The target is a bacterial methylated-DNA--protein-cysteine methyltransferase, an enzyme that repairs alkylated DNA.

Target sequence: MKSLYTVMPSPLGAVTIQANDQGLLGIWFETCTTKPDDLGERDDQHAVLSQTVTQLEEYFSGLRNEFDLPLAATGTDFQTQVWHALTTIPYGETWSYQDLANAIGNPKAVRAVGLANGKNPISIVVPCHRVIGKSGKLTGYAGGVERKQRLLALEKGSPL

Starting design, a 64-residue minibinder: RVNIRGASEIYLAYLQRGEDAHAERLFRVFDRRTRRRLARLMRRLSRSGEFAGLRAEVERLIAQ

Computed backbone of the complex, before any changes:
């Protein structure tokens, strides 16, 4: 399937969005470690890409708490299970890595869920930023710990 | 519920890219009270820092 991409501005820097005919493949800040080298062709008019831009603009403006976008990111069965569980973490809430492991029915897999969380290709919409260490420490985020802090602050009603 | 800082920074970023029409469409969806709050912050942010030099663009946007 042919992949397409667009780029939008955000308060946290430029955001690259990638999709195919099945749905959204990725959302990355400029420095995300999970961003692929080959994004496909730029197409600012593609329906899924433009829907994503609109919903992210609303999210950063405080007008949207939940996303309504088709997701098509691929990964191992375990990664996909973890990423699906992430989408159930409510806006403004956080889970521990243990909570995430429990949610997928594998309470012993705390390190493995942490690794899968860090490999999340769809920033914000799949809310891996909502998972934090038990002590409240922010660990691992593909877009950097500072961006993770700012996303959590936004969701608690603080200015960016 | 509007995040005035978040919205203002998105508009300034679009203006910085020369996408004035897009910024106008986004700005237009807000009521007069919210637009006044956005205008005050965008003017302040256009004086220094990463958005320095966008004052004319901001004033054109606000005048819409």
């Amino acid at each position: 399937m042919k992949s397409l991409y667009t780029v939008m501005p955000s308060p946290l820097g430029a955001v690259t969005i990638q999709a195919n005919d099945q749905g959204l493949l990725g959302i990355w800040f400029e420095t995300c470690t999970t961003k692929p080298d080959d994004l496909g062709e730029r197409d600012d008019q593609h329906a899924v890409l433009s829907q994503t831009v609109t919903q992210l603009e609303e999210y950063f403006s405080g007008l949207r708490n939940e996303f309504d976008l088709p997701l098509a990111a691929t990964g191992t069965d375990f990664q996909t299970q973890v990423w699906h569980a992430l989408t159930t973490i409510p806006y403004g809430e956080t889970w521990s890595y243990q909570d995430l492991a429990n949610a997928i029915g594998n309470p012993k897999a705390v390190r493995a869920v942490g690794l899968a969380n860090g490999k999340n290709p769809i920033s914000i919409v799949v809310p891996c930023h909502r998972v934090i260490g038990k002590s409240g420490k922010l660990t691992g985020y593909a877009g950097g710990v500072e961006r993770k802090q700012r996303l959590l602050a936004l969701e608690k009603g603080s200015p960016l | 519920r509007v995040n005035i800082r978040g919205a203002s920074e998105i508009y300034l970023a679009y203006l910085q890219r020369g996408e004035d029409a897009h910024a106008e469409r986004l700005f237009r969806v807000f009521d007069r009270r919210t637009r006044r709050r956005l205008a005050r912050l965008m003017r302040r942010l256009s004086r220094s820092g990463e958005f320095a030099g966008l004052r004319a663009e901001v004033e054109r946007l606000i005048a819409q």

The site on the target includes a strand and loop running from V7 to P11, a helix bearing E57, F60 and S61, the following loop with L63, and the C-terminal tail, S158 to L160. The binder faces it with its N-terminal loop, its first two helices and the loop after them. Every structure and every effect on binding described here comes from computation, not from experiment. Mutations are always in the binder, and each is made on the current lead, initially the starting design.

## Trial 1: L41A

L41 lies in the binder's third helix and has no lasting contact with the target. With alanine there, predicted binding is unchanged. A41 is also out of reach, so the missing carbons probably contribute little to the interface.

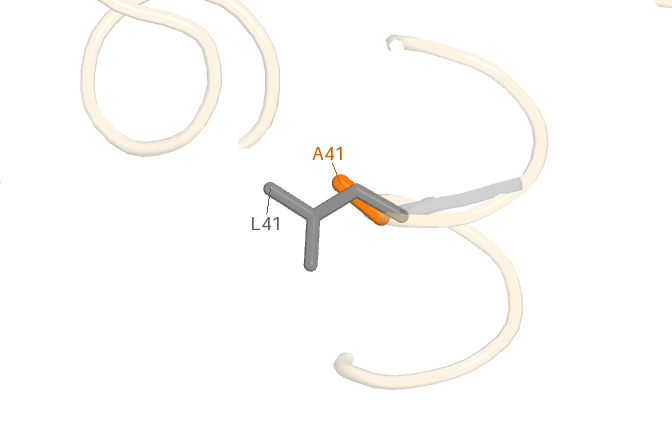
L41A, with no target residue near enough to draw; close-ups show the old side chain in gray, the new in orange and target residues in blue. These views use one predicted model apiece and draw its polar contacts as dashes; the description keeps to bonds found in a majority of the models.

## Trial 2: E9D

E9, in the first helix, rests against the target's P11. Shortening it to aspartate leaves predicted affinity about the same. D9 keeps the charge and still reaches P11. Elsewhere, the binder's N3 gains contacts with the target's P159 and L160, while the binder's H22 loses a hydrogen bond to the target's E57; these shifts may offset each other. The lead keeps E9.

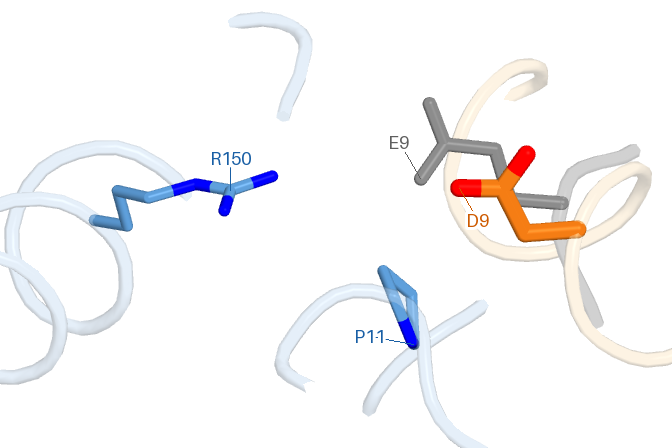
E9D beside the target's P11 and R150.

## Trial 3: R17H

R17, further along the first helix, hydrogen-bonds to the backbone of the target's V7 and lies against P9, close to the like charge of the target's R42. The histidine variant is a far poorer predicted binder, and it cannot be placed reliably on the target. Histidine may be too short to keep arginine's contacts and too small to replace them.

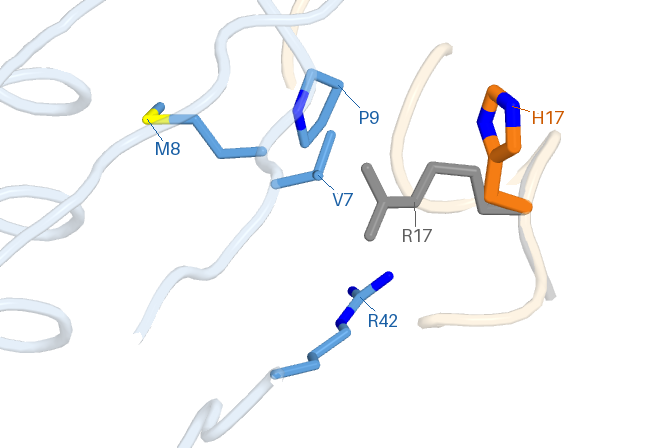
R17H laid onto the lead's pose, with the target's V7, M8, P9 and R42.

## Trial 4: A52R

A52 sits in a binder loop away from the interface. The arginine variant scores level with the current lead and is not kept. R52 finds no partner on the target, and although the binder's R5 loses its contact with the target's L160, that appears to cost little.

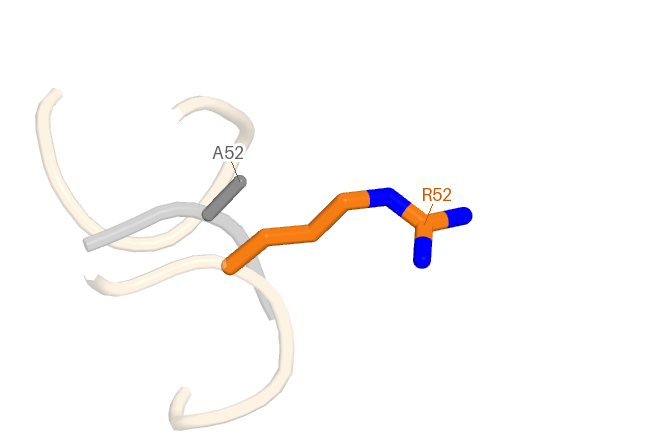
A52R, with no target residue close enough to show.

## Trial 5: A7S

A7, near the start of the first helix, packs against the target's S61. Serine makes predicted binding much weaker, and the model no longer settles on a bound arrangement. The added hydroxyl may be buried without a hydrogen-bond partner, and serine also favors helices less than alanine does.

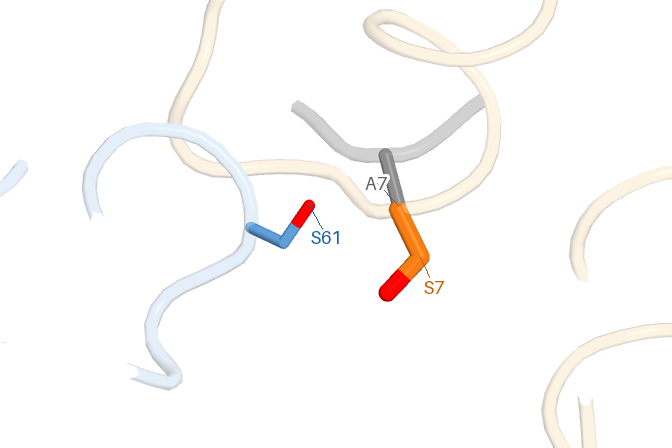
A7S overlaid on the lead's pose, next to the target's S61.

## Trial 6: A13T

A13, midway along the first helix, touches the ring of the target's P9. Predicted affinity is far lower with threonine, and the modelled complex becomes uncertain. Threonine branches right next to the backbone, so it plausibly crowds the rigid proline.

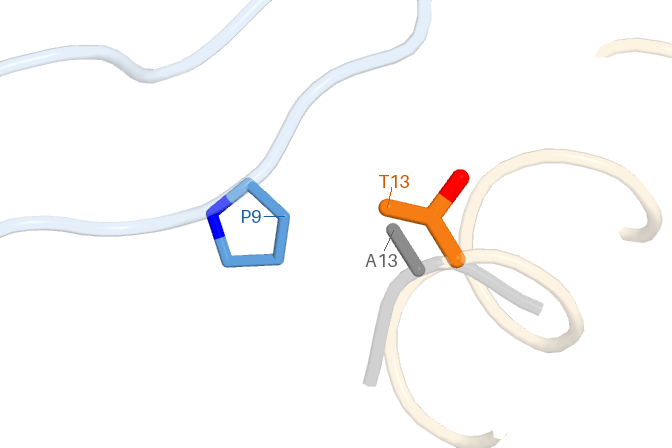
A13T facing the target's P9.

## Trial 7: A7E

This mutation puts glutamate in place of the alanine that meets the target's S61. The variant scores far below the current lead and yields no dependable complex. A long, charged side chain is probably hard to fit here. Taken with serine, this suggests that the spot suits something both small and nonpolar.

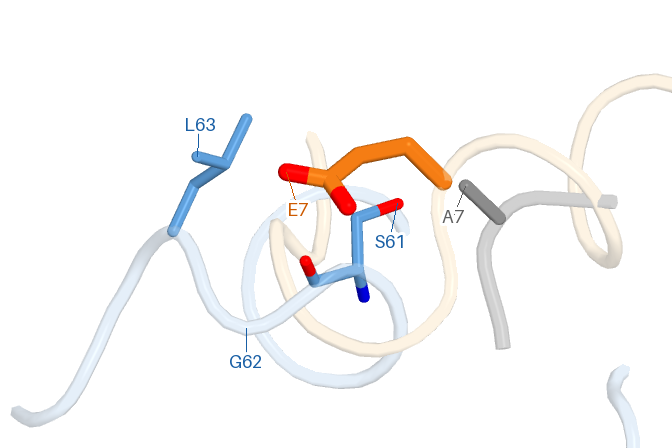
A7E superimposed on the lead's pose, with the target's S61, G62 and L63.

## Trial 8: A13G

Glycine removes the methyl group that A13 sets against the target's P9. Predicted binding is improved, and this variant becomes the current lead. G13 only grazes P9, so added packing at this position does not explain the gain. Since threonine fares badly and glycine well, space seems tight, and removing the side chain may let the helix sit more comfortably against the target.

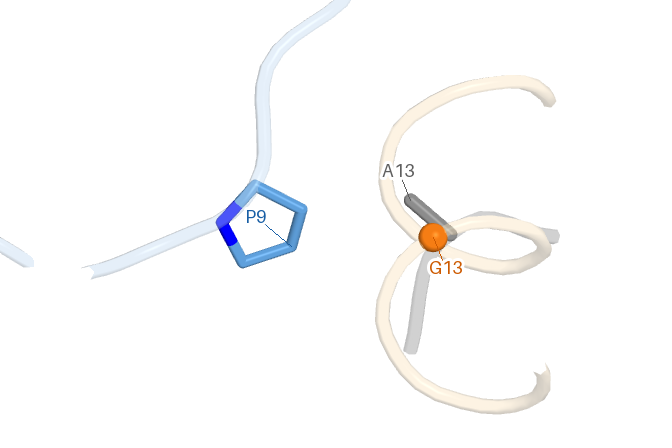
A13G facing the target's P9.

## Trial 9: R25M

In the current lead, R25 of the second helix forms a salt bridge with the target's E57. With methionine, predicted binding is sharply reduced and the binder's placement is unclear. Methionine is long and flexible but uncharged, so the likely cause is the loss of a positive partner for that glutamate.

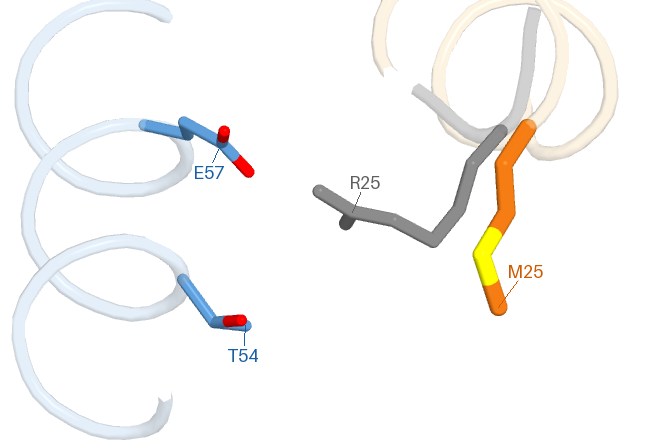
R25M laid onto the lead's pose, near the target's T54 and E57.

## Trial 10: T34I

T34, in the third helix, makes no persistent contact with the target. The isoleucine variant scores far below the current lead, and no trustworthy bound structure emerges. The contacts do not explain this, though an effect on the binder's own fold is possible.

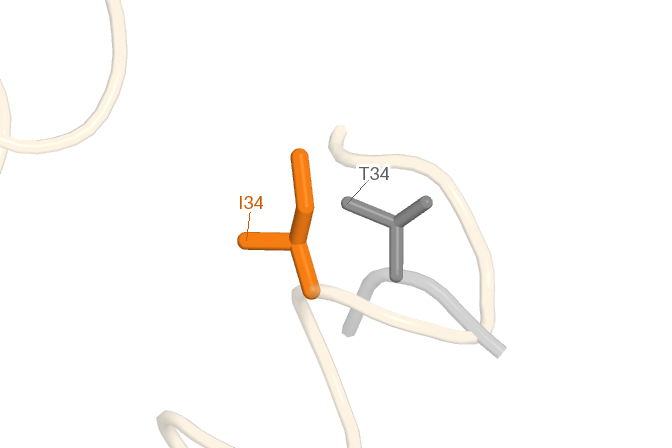
T34I overlaid on the lead's pose, with no target residue in range.

## Trial 11: Y14H

Y14, in the first helix, packs against the target's P9 and E57 and hydrogen-bonds to E57. Histidine gives a much poorer predicted binder whose position on the target is unresolved. Tyrosine offers a broad ring for the proline and a hydroxyl for the carboxylate, and the shorter histidine probably cannot serve both at once.

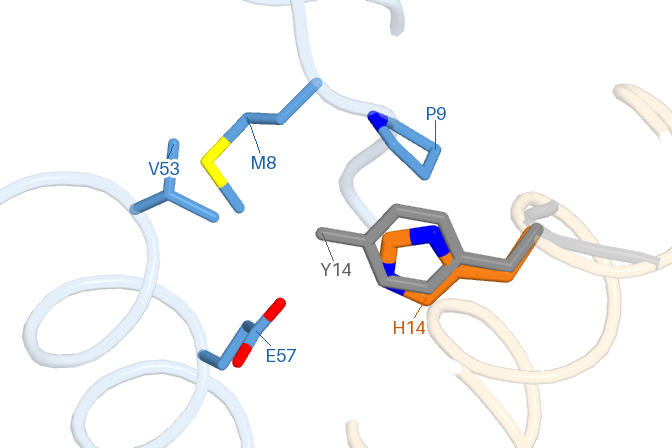
Y14H superimposed on the lead's pose, with the target's M8, P9, V53 and E57.

## Trial 12: R17W

In the current lead, R17 hydrogen-bonds to the backbone of the target's V7, lies against M8 and P9, and remains near the target's R42. With tryptophan, predicted binding is much stronger, and the variant takes over as lead, carrying A13G with it.

W17 gives up the hydrogen bond but spreads across the target's V7, M8, P9 and A14. Its large ring system suits this nonpolar patch and puts no positive charge beside R42. Histidine, also largely neutral, fared badly while A13 was still present, so broad coverage probably matters more than charge relief alone.

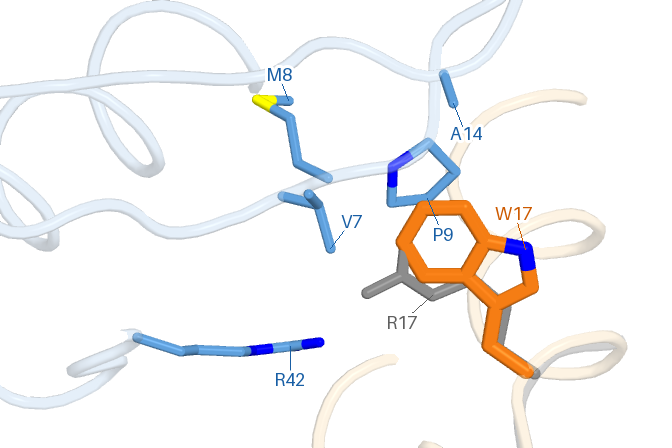
R17W among the target's V7, M8, P9, A14 and R42.

## Trial 13: I62V

I62 belongs to the binder's fourth helix and stays clear of the target. Predicted affinity is essentially the same with valine. V62 makes no steady contact either, as expected for a conservative change outside the interface, and the lead keeps I62.

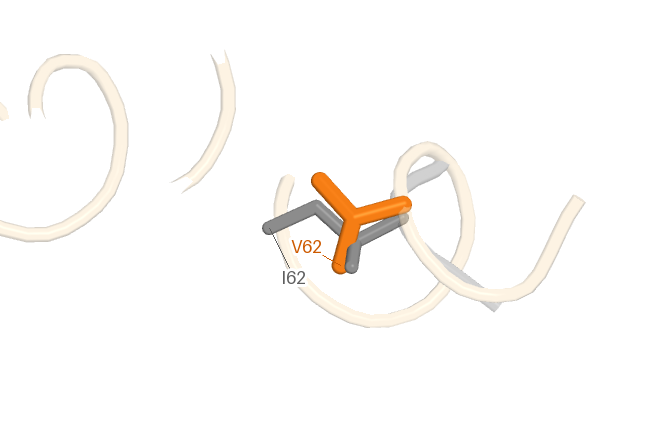
I62V, with no target residue near enough to draw.

## Trial 14: A52R

The loop residue A52, still apart from the target, is again changed to arginine, now alongside G13 and W17. Predicted binding is unchanged. R52 once more engages nothing on the target, so the position appears tolerant in both backgrounds. Alanine stays.

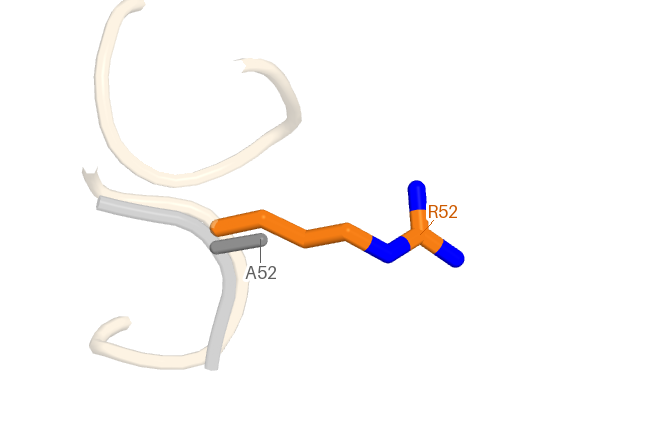
A52R, again with no target residue in range.

## Trial 15: E19D

E19 lies in the loop between the first two helices, without a stable target contact. Aspartate scores about the same as the current lead and is not adopted. D19 retains the charge and likewise stays off the target, which probably explains the indifference.

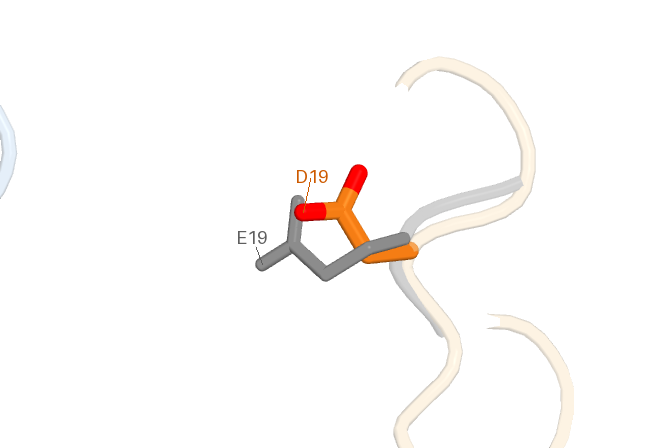
E19D, with no target residue close enough to show.

## Trial 16: I10Q

I10, in the first helix, nestles among the target's P11, E57 and F60. Predicted affinity falls steeply with glutamine, and the model finds no convincing way to dock the variant. A polar amide is likely a poor substitute for branched hydrocarbon between proline and phenylalanine rings, where it would shed water with little in return.

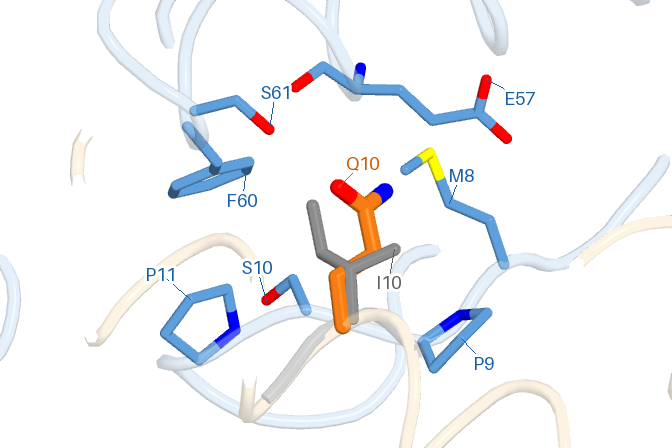
I10Q laid onto the lead's pose, amid the target's M8, P9, S10, P11, E57, F60 and S61.

## Trial 17: G6S

G6, early in the first helix, only brushes the target's P11, F60 and L160. The serine variant is a poorer predicted binder. S6 packs against F60 and hydrogen-bonds to its backbone, but the binder's A7 loses contact with the target's S61. The added side chain may nudge the helix out of place, costing more than the new bond returns. The lead keeps G6.

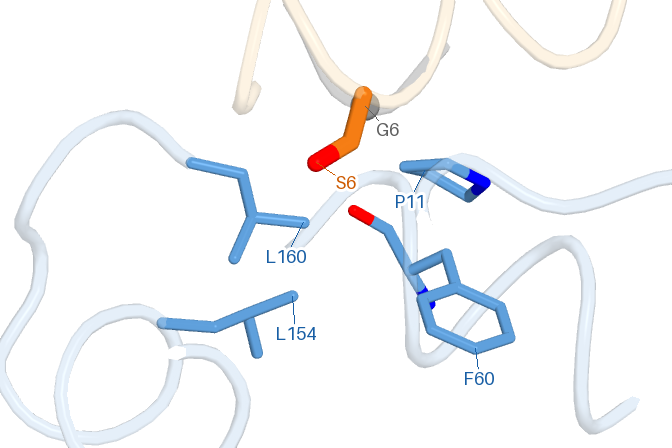
G6S beside the target's P11, F60, L154 and L160.

## The resulting design

The best design carries A13G/R17W. It scores far above the starting design, and its interface is predicted with confidence.

Final sequence: RVNIRGASEIYLGYLQWGEDAHAERLFRVFDRRTRRRLARLMRRLSRSGEFAGLRAEVERLIAQ

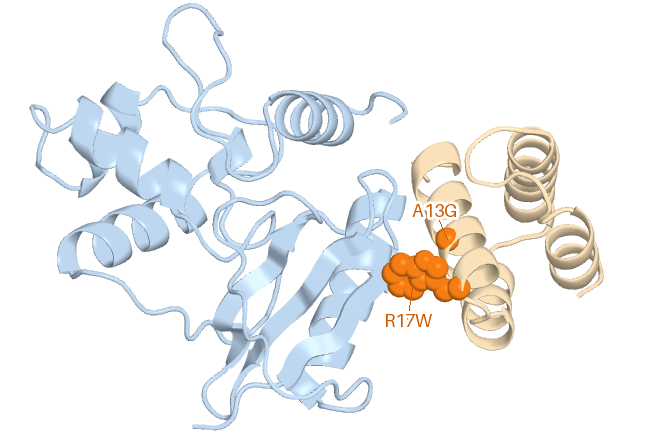
The final complex, with the target in pale blue, the binder in pale orange and the side chains that differ from the start as orange spheres.

## What this target wants

The predictions favor a binder whose first helix lies close against the target. They call for a large aromatic, W17, over the target's V7, M8, P9 and A14, and a nonpolar side chain, I10, between the target's P11 and F60. Where the approach is tight, they prefer the smallest residues: glycine at binder positions 6 and 13 and alanine at 7.

The target's E57 is the polar focus. The predictions favor tyrosine at binder position 14, which spans P9 and E57, and a positive charge at 25, although the R25 salt bridge is not among the final model's steady contacts. The binder's H22 and L26 also meet E57, while its N3, R5 and F30 hold the edges at the target's S61 and S158, L160 and L63, respectively; none of these was mutated.

The changes to avoid are added bulk at binder positions 6 and 13, polar side chains at 7 and 10, histidine at 14 or 17, and an uncharged methionine at 25. The substitutions tried at 9, 19, 41, 52 and 62 make little predicted difference, but T34I shows that a position off the interface is not always free to change.